# Mutations in a nanobody designed against a BolA/IbaG family protein

The target is a BolA/IbaG family iron-sulfur metabolism protein.

Target sequence: MTPVEITALIRRALPDAHVEAFDRTGTHDHYNLKIISKGFAGLAPLDRHRLVYKALGEALDDGRLHAVELITQTPDVM

Starting nanobody (VHH), numbered sequentially along the chain: QVQLQESGGGLVQAGGSLRLSCAASGTFRRLRPAGWYRQAPGKERELVASILSNGETDYADSVKGRFTISRDNAKNTVYLQMNSLKPEDTAVYYCAVLRPGRRGGGGGDLYWGQGTQVTVSS

This is the structural model for those sequences.
Amino acid sequence: MTPVEITALIRRALPDAHVEAFDRTGTHDHYNLKIISKGFAGLAPLDRHRLVYKALGEALDDGRLHAVELITQTPDVM
Amino acid sequence: QVQLQESGGGLVQAGGSLRLSCAASGTFRRLRPAGWYRQAPGKERELVASILSNGETDYADSVKGRFTISRDNAKNTVYLQMNSLKPEDTAVYYCAVLRPGRRGGGGGDLYWGQGTQVTVSS
């Protein structure tokens, strides 16, 4: 699964998301993801993680993604 | 399959302290984000404290400065130290751990414990 496809899935839930994806293993299924979105405002960090995991749910379920590590941030300027 | 078992609840006077424990059965390849939720009668379940894989913690405003979440990775156990307890803290407390979303679905869902009652008398 490519970073473009990952970004598209995340943007279904967070239309303004900026996603920085690092392929940890070169196998396109283990990523470090940094996600910046206004949609995280007012959410506790655990709830931000839940939102991203739900957005990636089908890809996690079917094995296109095996592992993701998340950094979730609000933008500095709104 | 992961099972979560809470302990440490009970009856305590206002101003007192309790320490909740949540032991996880099973083996995780990586540390999972975890949290403590609570549900008072007639109210929705609310997140009161969480700890991410990197150790970052967060607290609801109503408990900030009084509650401390921690984790012992060697024991697969998450703790909630509750100090300066108030009657408003009376609730069933649930441990939760973020599901990985593989096989069987559930990405974004939580594994839940059965809950432990905390009752704070005035």
């Amino acid at each position: 699964m490519t970073p473009v496809e990952i970004t598209a899935l995340i943007r279904r839930a967070l239309p303004d998301a900026h996603v920085e994806a690092f392929d940890r293993t070169g196998t396109h299924d283990h990523y470090n993801l940094k996600i910046i979105s206004k949609g995280f405002a007012g959410l506790a960090p655990l709830d931000r993680h839940r939102l991203v995991y739900k957005a990636l749910g089908e890809a996690l379920d079917d094995g296109r993604l095996h592992a993701v590590e998340l950094i979730t941030q609000t933008p500095d300027v709104m | 399959q992961v099972q979560l078992q809470e302990s440490g609840g009970g009856l305590v006077q206002a101003g007192g302290s309790l320490r909740l424990s949540c032991a996880a059965s099973g083996t995780f390849r990586r540390l999972r984000p975890a949290g403590w939720y609570r549900q008072a009668p007639g109210k929705e379940r609310e997140l009161v404290a969480s700890i991410l894989s990197n150790g970052e913690t967060d607290y609801a405003d109503s408990v900030k400065g009084r509650f401390t979440i921690s984790r012992d990775n060697a024991k697969n156990t998450v703790y909630l130290q509750m100090n300066s307890l108030k009657p408003e803290d009376t609730a069933v407390y649930y441990c939760a751990v973020l599901r990985p979303g593989r096989r069987g679905g559930g990405g974004g869902d939580l594994y839940w414990g059965q809950g432990t009652q905390v009752t704070v008398s005035s």

All structures here are predicted, and every binding outcome is computed from their interfaces rather than measured.

## S to T at position 50 and G to F at position 101

The first parent is the starting nanobody, whose CDR2 residue S50 rests against target L46 while G101, in CDR3, forms a backbone-to-backbone hydrogen bond with target D61. Against the target, the doubly mutated form is predicted to perform worse than the parent. It has no reliable docked structure. Both mutations add bulk, and either could disrupt a close approach.

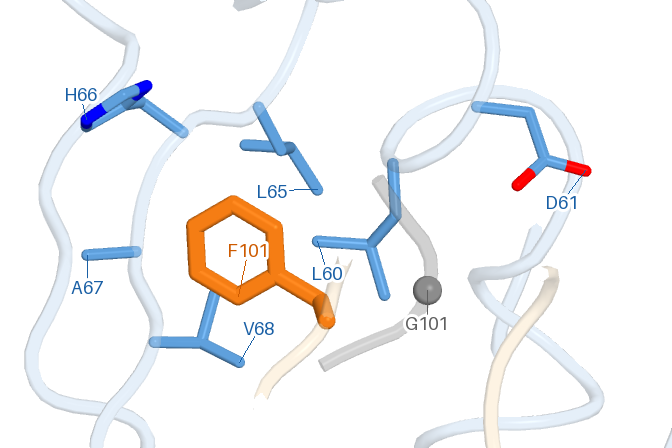
G to F at position 101 near target L60, D61 and H66, with the old side chain gray, the new one orange and target residues blue. These views use one predicted model apiece and draw its polar contacts as dashes; only those that persist from model to model count as bonds in the text.

## R to K at position 30 and L to G at position 52

R30, in CDR1, forms a salt bridge with target E69 but lies near the like-charged target R24. L52, in CDR2, contacts target P45 and H49. The variant is predicted to bind less strongly than the parent, and its placement is uncertain. Lysine keeps the charge whereas glycine removes a hydrophobic side chain, making position 52 the likelier, though unproven, cause.

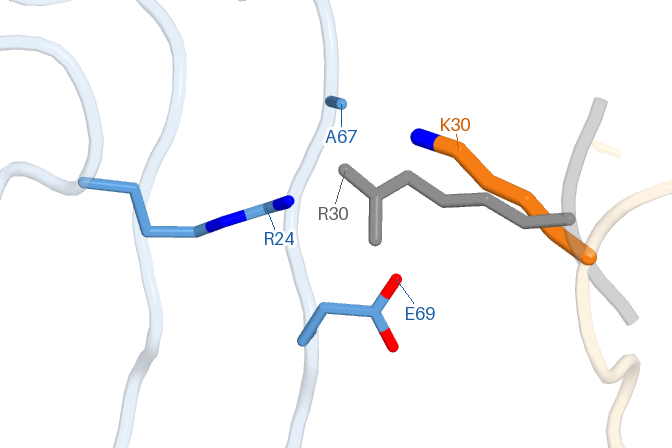
R to K at position 30, with target R24, A67 and E69.

## P to L at position 100 and G to I at position 108

In CDR3, P100 grazes target Y53 and L60, and the G108 backbone hydrogen-bonds to target R50. Together these mutations severely hurt predicted binding, leaving no dependable model of the complex. Proline restricts a loop and glycine permits unusual backbone angles, so replacing either may reshape CDR3.

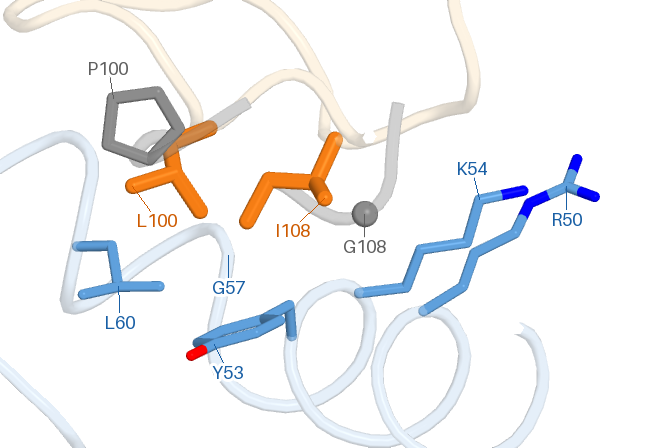
G to I at position 108 and P to L at position 100, with target R50, Y53 and L60.

## P to L at position 33, R to V at position 99 and P to T at position 100

All three binder residues make only marginal contact: P33 (CDR1) with target L46 and H49, R99 (CDR3) with target Y53, and P100 with target Y53 and L60. Modelling suggests that the mutations leave recognition about unchanged, and the parent is retained.

L33 now lies against target H49, R50 and Y53, T100 meets target L60, and V99 has no consistent contact. Binder R32 and S53 also engage target Y53, but G108 loses its hydrogen bond to target R50. The gains and losses may cancel.

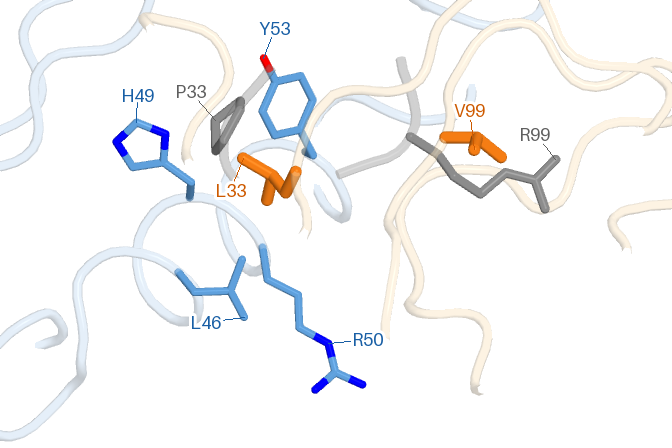
P to L at position 33 and R to V at position 99, with target L46, H49, R50 and Y53.

## G to P at position 35, L to I at position 98 and G to E at position 108

G35, in CDR1, brushes target L46. In CDR3, L98 sits against target H49, R50 and Y53, and G108 hydrogen-bonds to target R50. The variant's predicted affinity comes out behind the parent's, and no binding mode is resolved. Replacing two glycines and moving the branch point of a central hydrophobic side chain could each spoil the fit.

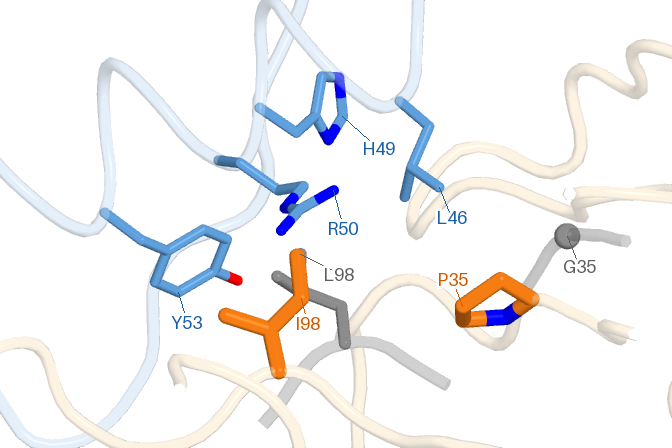
L to I at position 98 and G to P at position 35, with target L46, H49, R50 and Y53.

## L to D at position 110

L110, late in CDR3, lies against target R50. With aspartate in its place, the nanobody is expected to bind worse, and it cannot be docked reliably. Although aspartate complements arginine's charge, leucine's nonpolar contact probably matters more here.

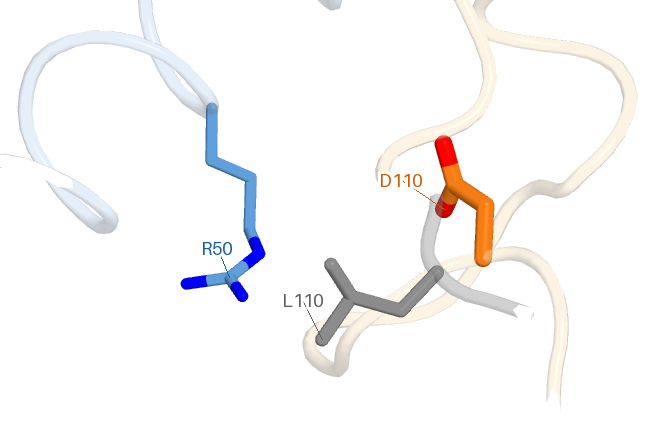
L to D at position 110, with target R50.

## G to T at position 35 and G to S at position 106

G35 makes light contact with target L46, as does G106, in CDR3, with target D61. This form is predicted to perform far worse than the parent and has no well-defined placement. Such slight contacts do not explain the drop, although either glycine may be needed for its small size or flexibility.

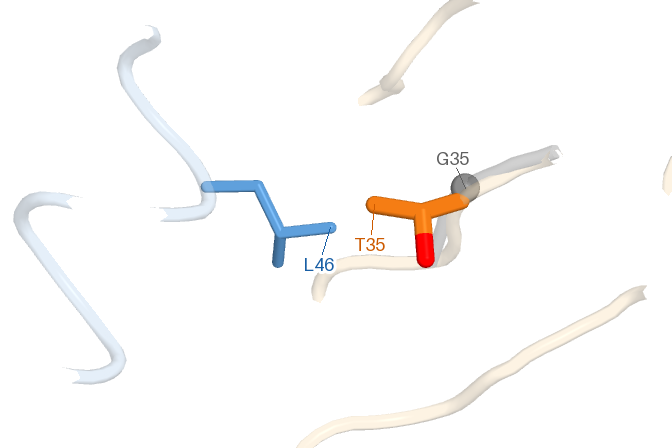
G to T at position 35 beside target L46, with the variant laid onto the parent's pose.

## L to E at position 98 and L to Y at position 110

Both binder leucines contact target R50, and L98 also reaches target H49 and Y53. The variant is computed to bind far less strongly than the parent, and its orientation is unresolved. Burying a charge at position 98 could be costly, as could fitting a larger ring at 110.

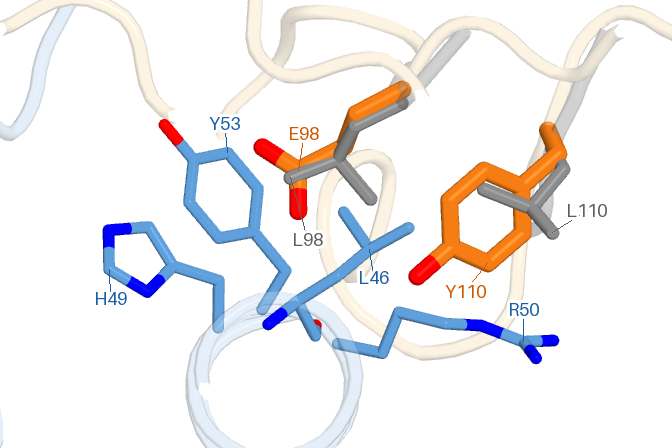
L to E at position 98 and L to Y at position 110 near target H49, R50 and Y53, with the variant laid onto the parent's pose.

## P to L at position 33, S to T at position 53 and G to A at position 107

P33 grazes target L46 and H49, binder S53 (CDR2) has no persistent contact, and G107 (CDR3) skims target Y53 and K54. The combination helps predicted binding and becomes the new parent.

L33 settles against target H49 and Y53, while T53 just reaches target E69. A107 contacts target L60, and its backbone hydrogen-bonds to target D61. Alanine may steady the glycine-rich loop while adding a small nonpolar contact, but the benefit cannot be assigned to one mutation.

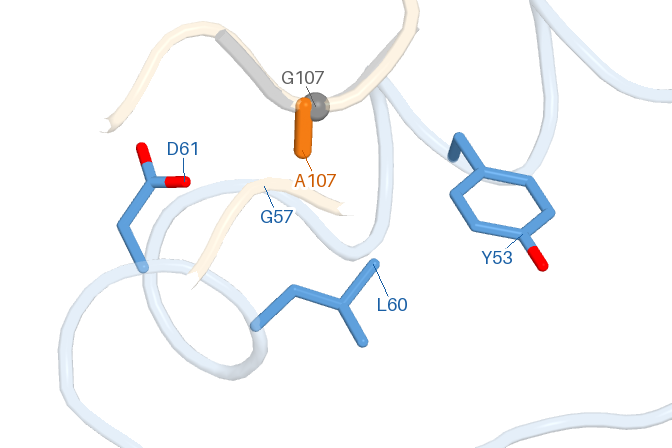
G to A at position 107, with target Y53, G57, L60 and D61.

## L to V at position 33

The newly introduced L33 lies against target H49 and Y53. Modelling suggests that valine here greatly enhances recognition, and this variant becomes the parent. V33 contacts target L46 instead, joining binder L47 and S50 around that leucine. As this is the only mutation, the gain belongs to it. The shorter, branched side chain probably fits this hydrophobic patch more snugly.

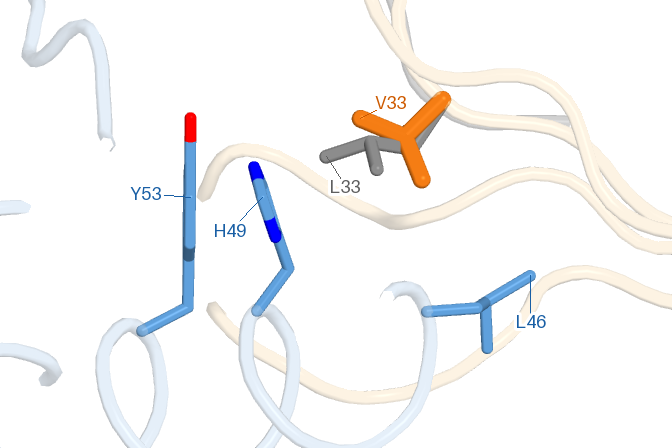
L to V at position 33, with target L46, H49 and Y53.

## L to D at position 110 in the V33 parent

L110 still rests against target R50 in this parent. The aspartate variant's predicted affinity comes out far behind.

This time D110 forms a salt bridge with target R50, framework Y37 hydrogen-bonds to the same arginine, and L98 gains contact with target H49. However, the G108 backbone loses its bond to target R50. An exposed salt bridge pays a desolvation cost and apparently cannot replace the leucine contact and backbone bond.

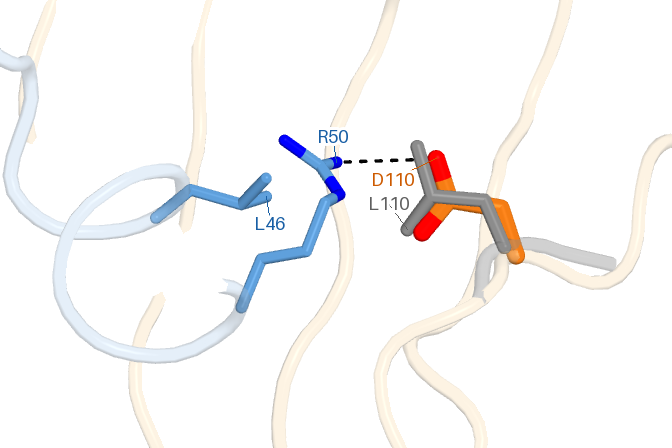
L to D at position 110, with target L46 and R50.

## R to S at position 30, V to P at position 33 and R to P at position 102

R30 has no stable contact in this parent, and V33 meets target L46. R102, in CDR3, makes a backbone-to-backbone hydrogen bond with target L60, and both touches and hydrogen-bonds to target H66. With these mutations, the nanobody is expected to bind worse.

S30 remains unengaged, and P33 only brushes target L46 and H49. P102 still touches target H66 but makes neither hydrogen bond, and binder G106 and A107 lose their backbone bonds to target D61. Proline lacks an amide hydrogen and may distort CDR3, though losing V33 probably contributes too.

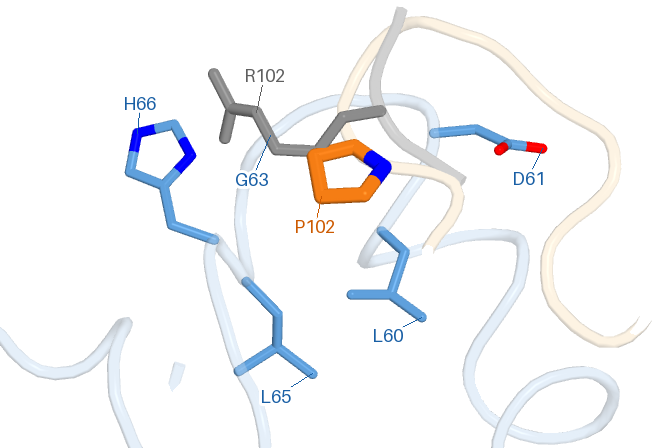
R to P at position 102, with target L60, D61 and H66.

## F to I at position 28 and P to T at position 100

F28, in CDR1, makes no steady contact, and P100 only grazes target Y53 and L60. This form is predicted to perform better than the parent and replaces it.

T100 lies against target Y53, V33 gains contact with target H49, and I28 remains unengaged. Threonine may let CDR3 settle against the tyrosine ring. However, it also appeared in the earlier neutral variant, and an indirect effect of I28 cannot be excluded.

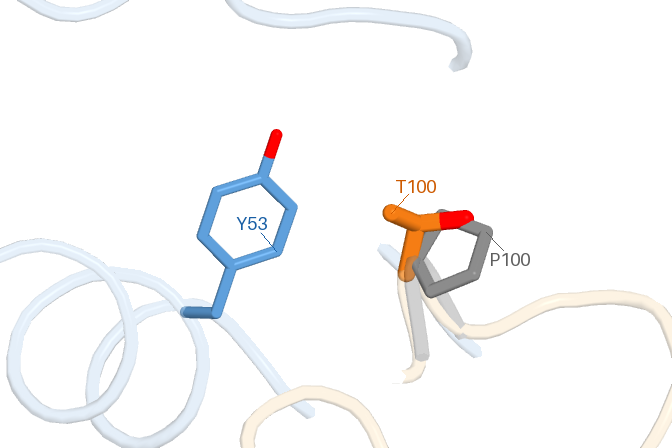
P to T at position 100, with target Y53.

## G to N at position 106 and A to Q at position 107

The backbones of both binder residues hydrogen-bond to target D61, and A107 also contacts target L60. The variant is predicted to bind less strongly than the parent.

Q107 reaches target G57 and L60 and hydrogen-bonds to target D61, which N106 now only skims. Binder G105 gains a backbone bond to target D61, but R102 loses its bond to target L60, and L98 replaces V33 against target H49. The larger side chains seem to shift the loop, with new contacts failing to repay those lost.

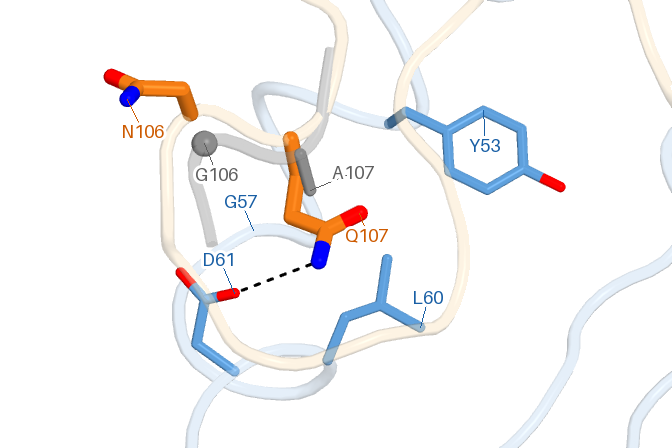
A to Q at position 107 and G to N at position 106, with target G57, L60 and D61.

## L to Y at position 52 and D to R at position 58

Both CDR2 residues contact target P45, and L52 also meets target H49. The mutations severely hurt predicted binding, and no trustworthy complex emerges. Two larger side chains may crowd the target proline, and the charge reversal at position 58 could also contribute.

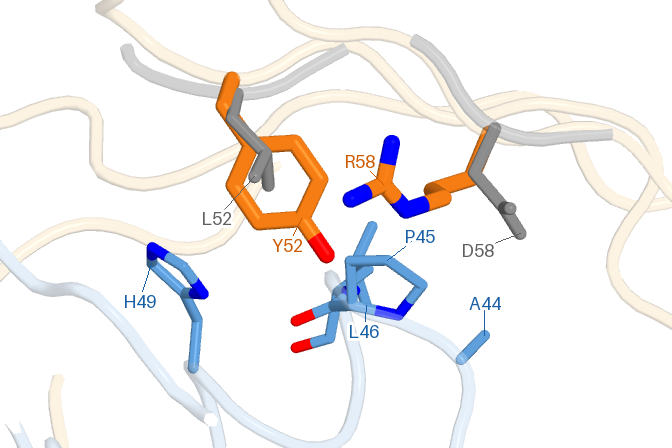
L to Y at position 52 and D to R at position 58 near target P45 and H49, with the variant laid onto the parent's pose.

## G to K at position 108

G108 hydrogen-bonds through its backbone to target R50. Modelling suggests that lysine here greatly hinders recognition, leaving the binding mode undefined. Repulsion from target R50 and K54 is possible, but variants with isoleucine or glutamate here also fared worse, alongside other mutations. A need for glycine's small size or backbone freedom would fit all three.

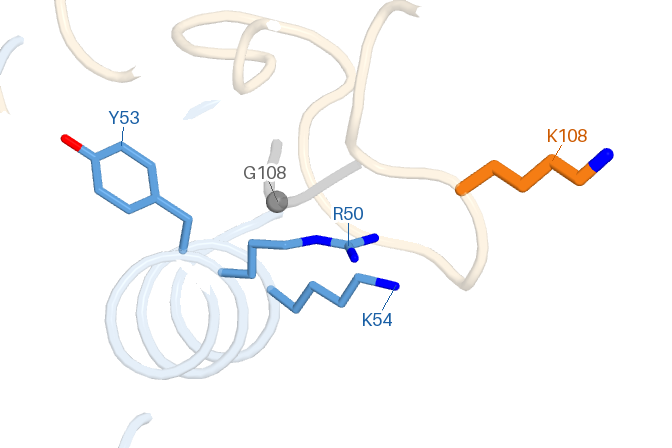
G to K at position 108 near target R50, Y53 and K54, with the variant laid onto the parent's pose.

## R to I at position 32 and A to E at position 107

R32, in CDR1, forms a salt bridge with target E69, while A107 contacts target L60 and hydrogen-bonds to target D61. The variant's predicted affinity comes out far behind the parent's.

I32 has no lasting contact, and E107 reaches target G57 and L60 but brings its negative charge close to target D61. V33 loses target H49, and R102 loses its backbone bond to target L60. The missing salt bridge and the new repulsion probably both contribute.

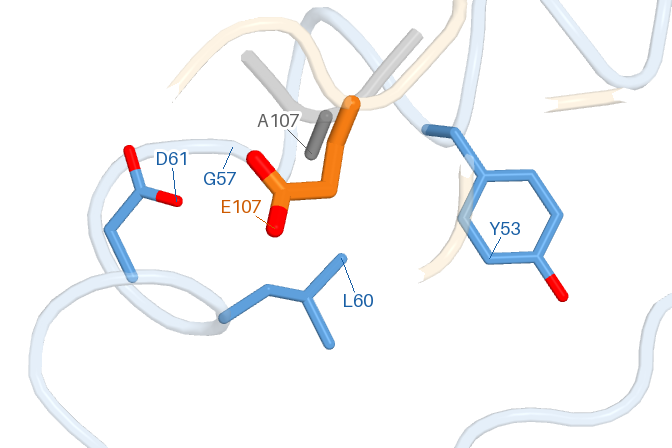
A to E at position 107, with target G57, L60 and D61.

## G to M at position 101

In this parent, G101 makes only slight contact with target L60 and D61. With methionine in its place, the nanobody is expected to bind worse.

M101 finds no steady partner. L98 gains target H49 and A107 gains target Y53, but V33 loses target H49 and R102 loses its backbone bond to target L60. Glycine probably supports the loop shape that positions R102, which would also fit the earlier phenylalanine variant.

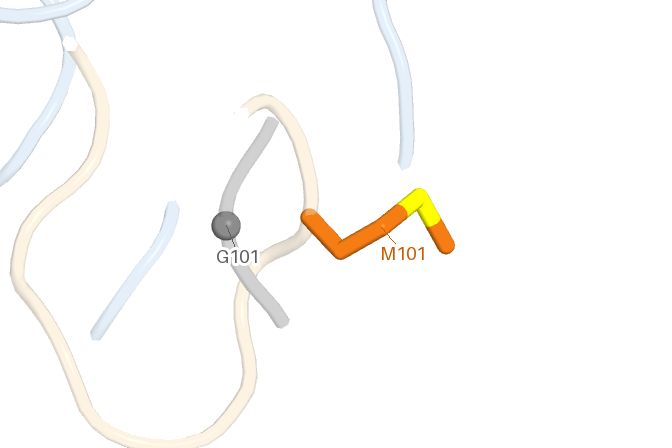
G to M at position 101, with the parent laid onto the variant's pose and no target residue near enough to draw.

## G to L at position 35, T to I at position 53 and L to R at position 110

G35 brushes target L46, binder T53 brushes target E69, and L110 lies against target R50. This form is predicted to perform far worse than the parent and cannot be placed with confidence. Arginine at 110 may repel target R50, and leucine at 35 may crowd target L46, but no mutation is isolated.

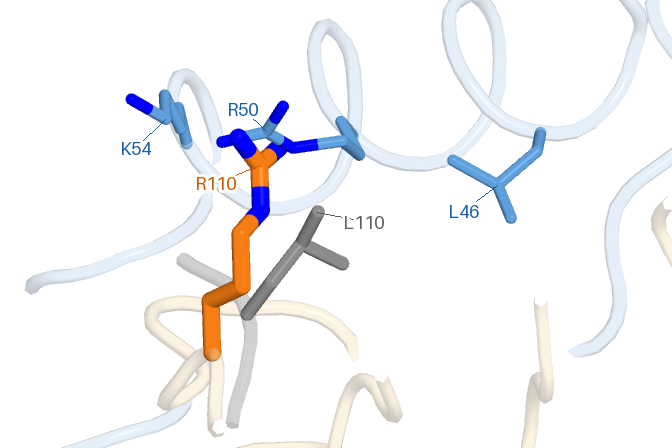
L to R at position 110 near target L46, R50 and K54, with the variant laid onto the parent's pose.

## Final design

The best design carries F to I at position 28, P to V at position 33, S to T at position 53, P to T at position 100 and G to A at position 107. It is predicted to bind far better than the starting nanobody, with a confidently modelled interface.

Final sequence: QVQLQESGGGLVQAGGSLRLSCAASGTIRRLRVAGWYRQAPGKERELVASILTNGETDYADSVKGRFTISRDNAKNTVYLQMNSLKPEDTAVYYCAVLRTGRRGGGAGDLYWGQGTQVTVSS

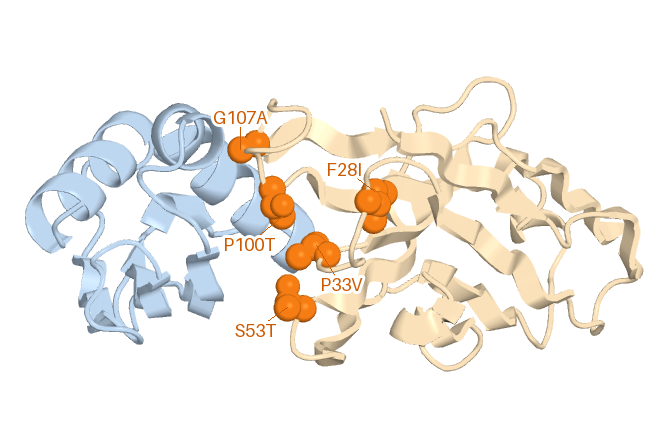
The final complex, with the target pale blue, the binder pale orange and side chains that differ from the start as orange spheres.

## What the predictions favor

The predictions favor compact, largely nonpolar contacts with the target's helical surface. Binder V33, L47 and S50 surround target L46, while L52 and D58 cover target P45. Binder L98, T100 and L110 span target R50 and Y53. The clearest single-position preferences are valine over leucine at 33 and leucine over aspartate at 110.

Target L60, D61 and R50 are held through backbone hydrogen bonds from binder R102, G106, A107 and G108. This arrangement appears to need small residues: glycine at 101 and 108, and probably glycine at 106 and alanine at 107. Charged side chains are accommodated where binder R32 pairs with target E69, D109 pairs with target K54, and R102 hydrogen-bonds to target H66.

The predictions disfavor trading leucine contacts for charges, even complementary ones, and adding bulk at binder positions 101 and 108. On the weaker evidence of combined mutations, they also argue against replacing binder G35 or L52, placing proline at 102, or bringing an acidic side chain close to target D61.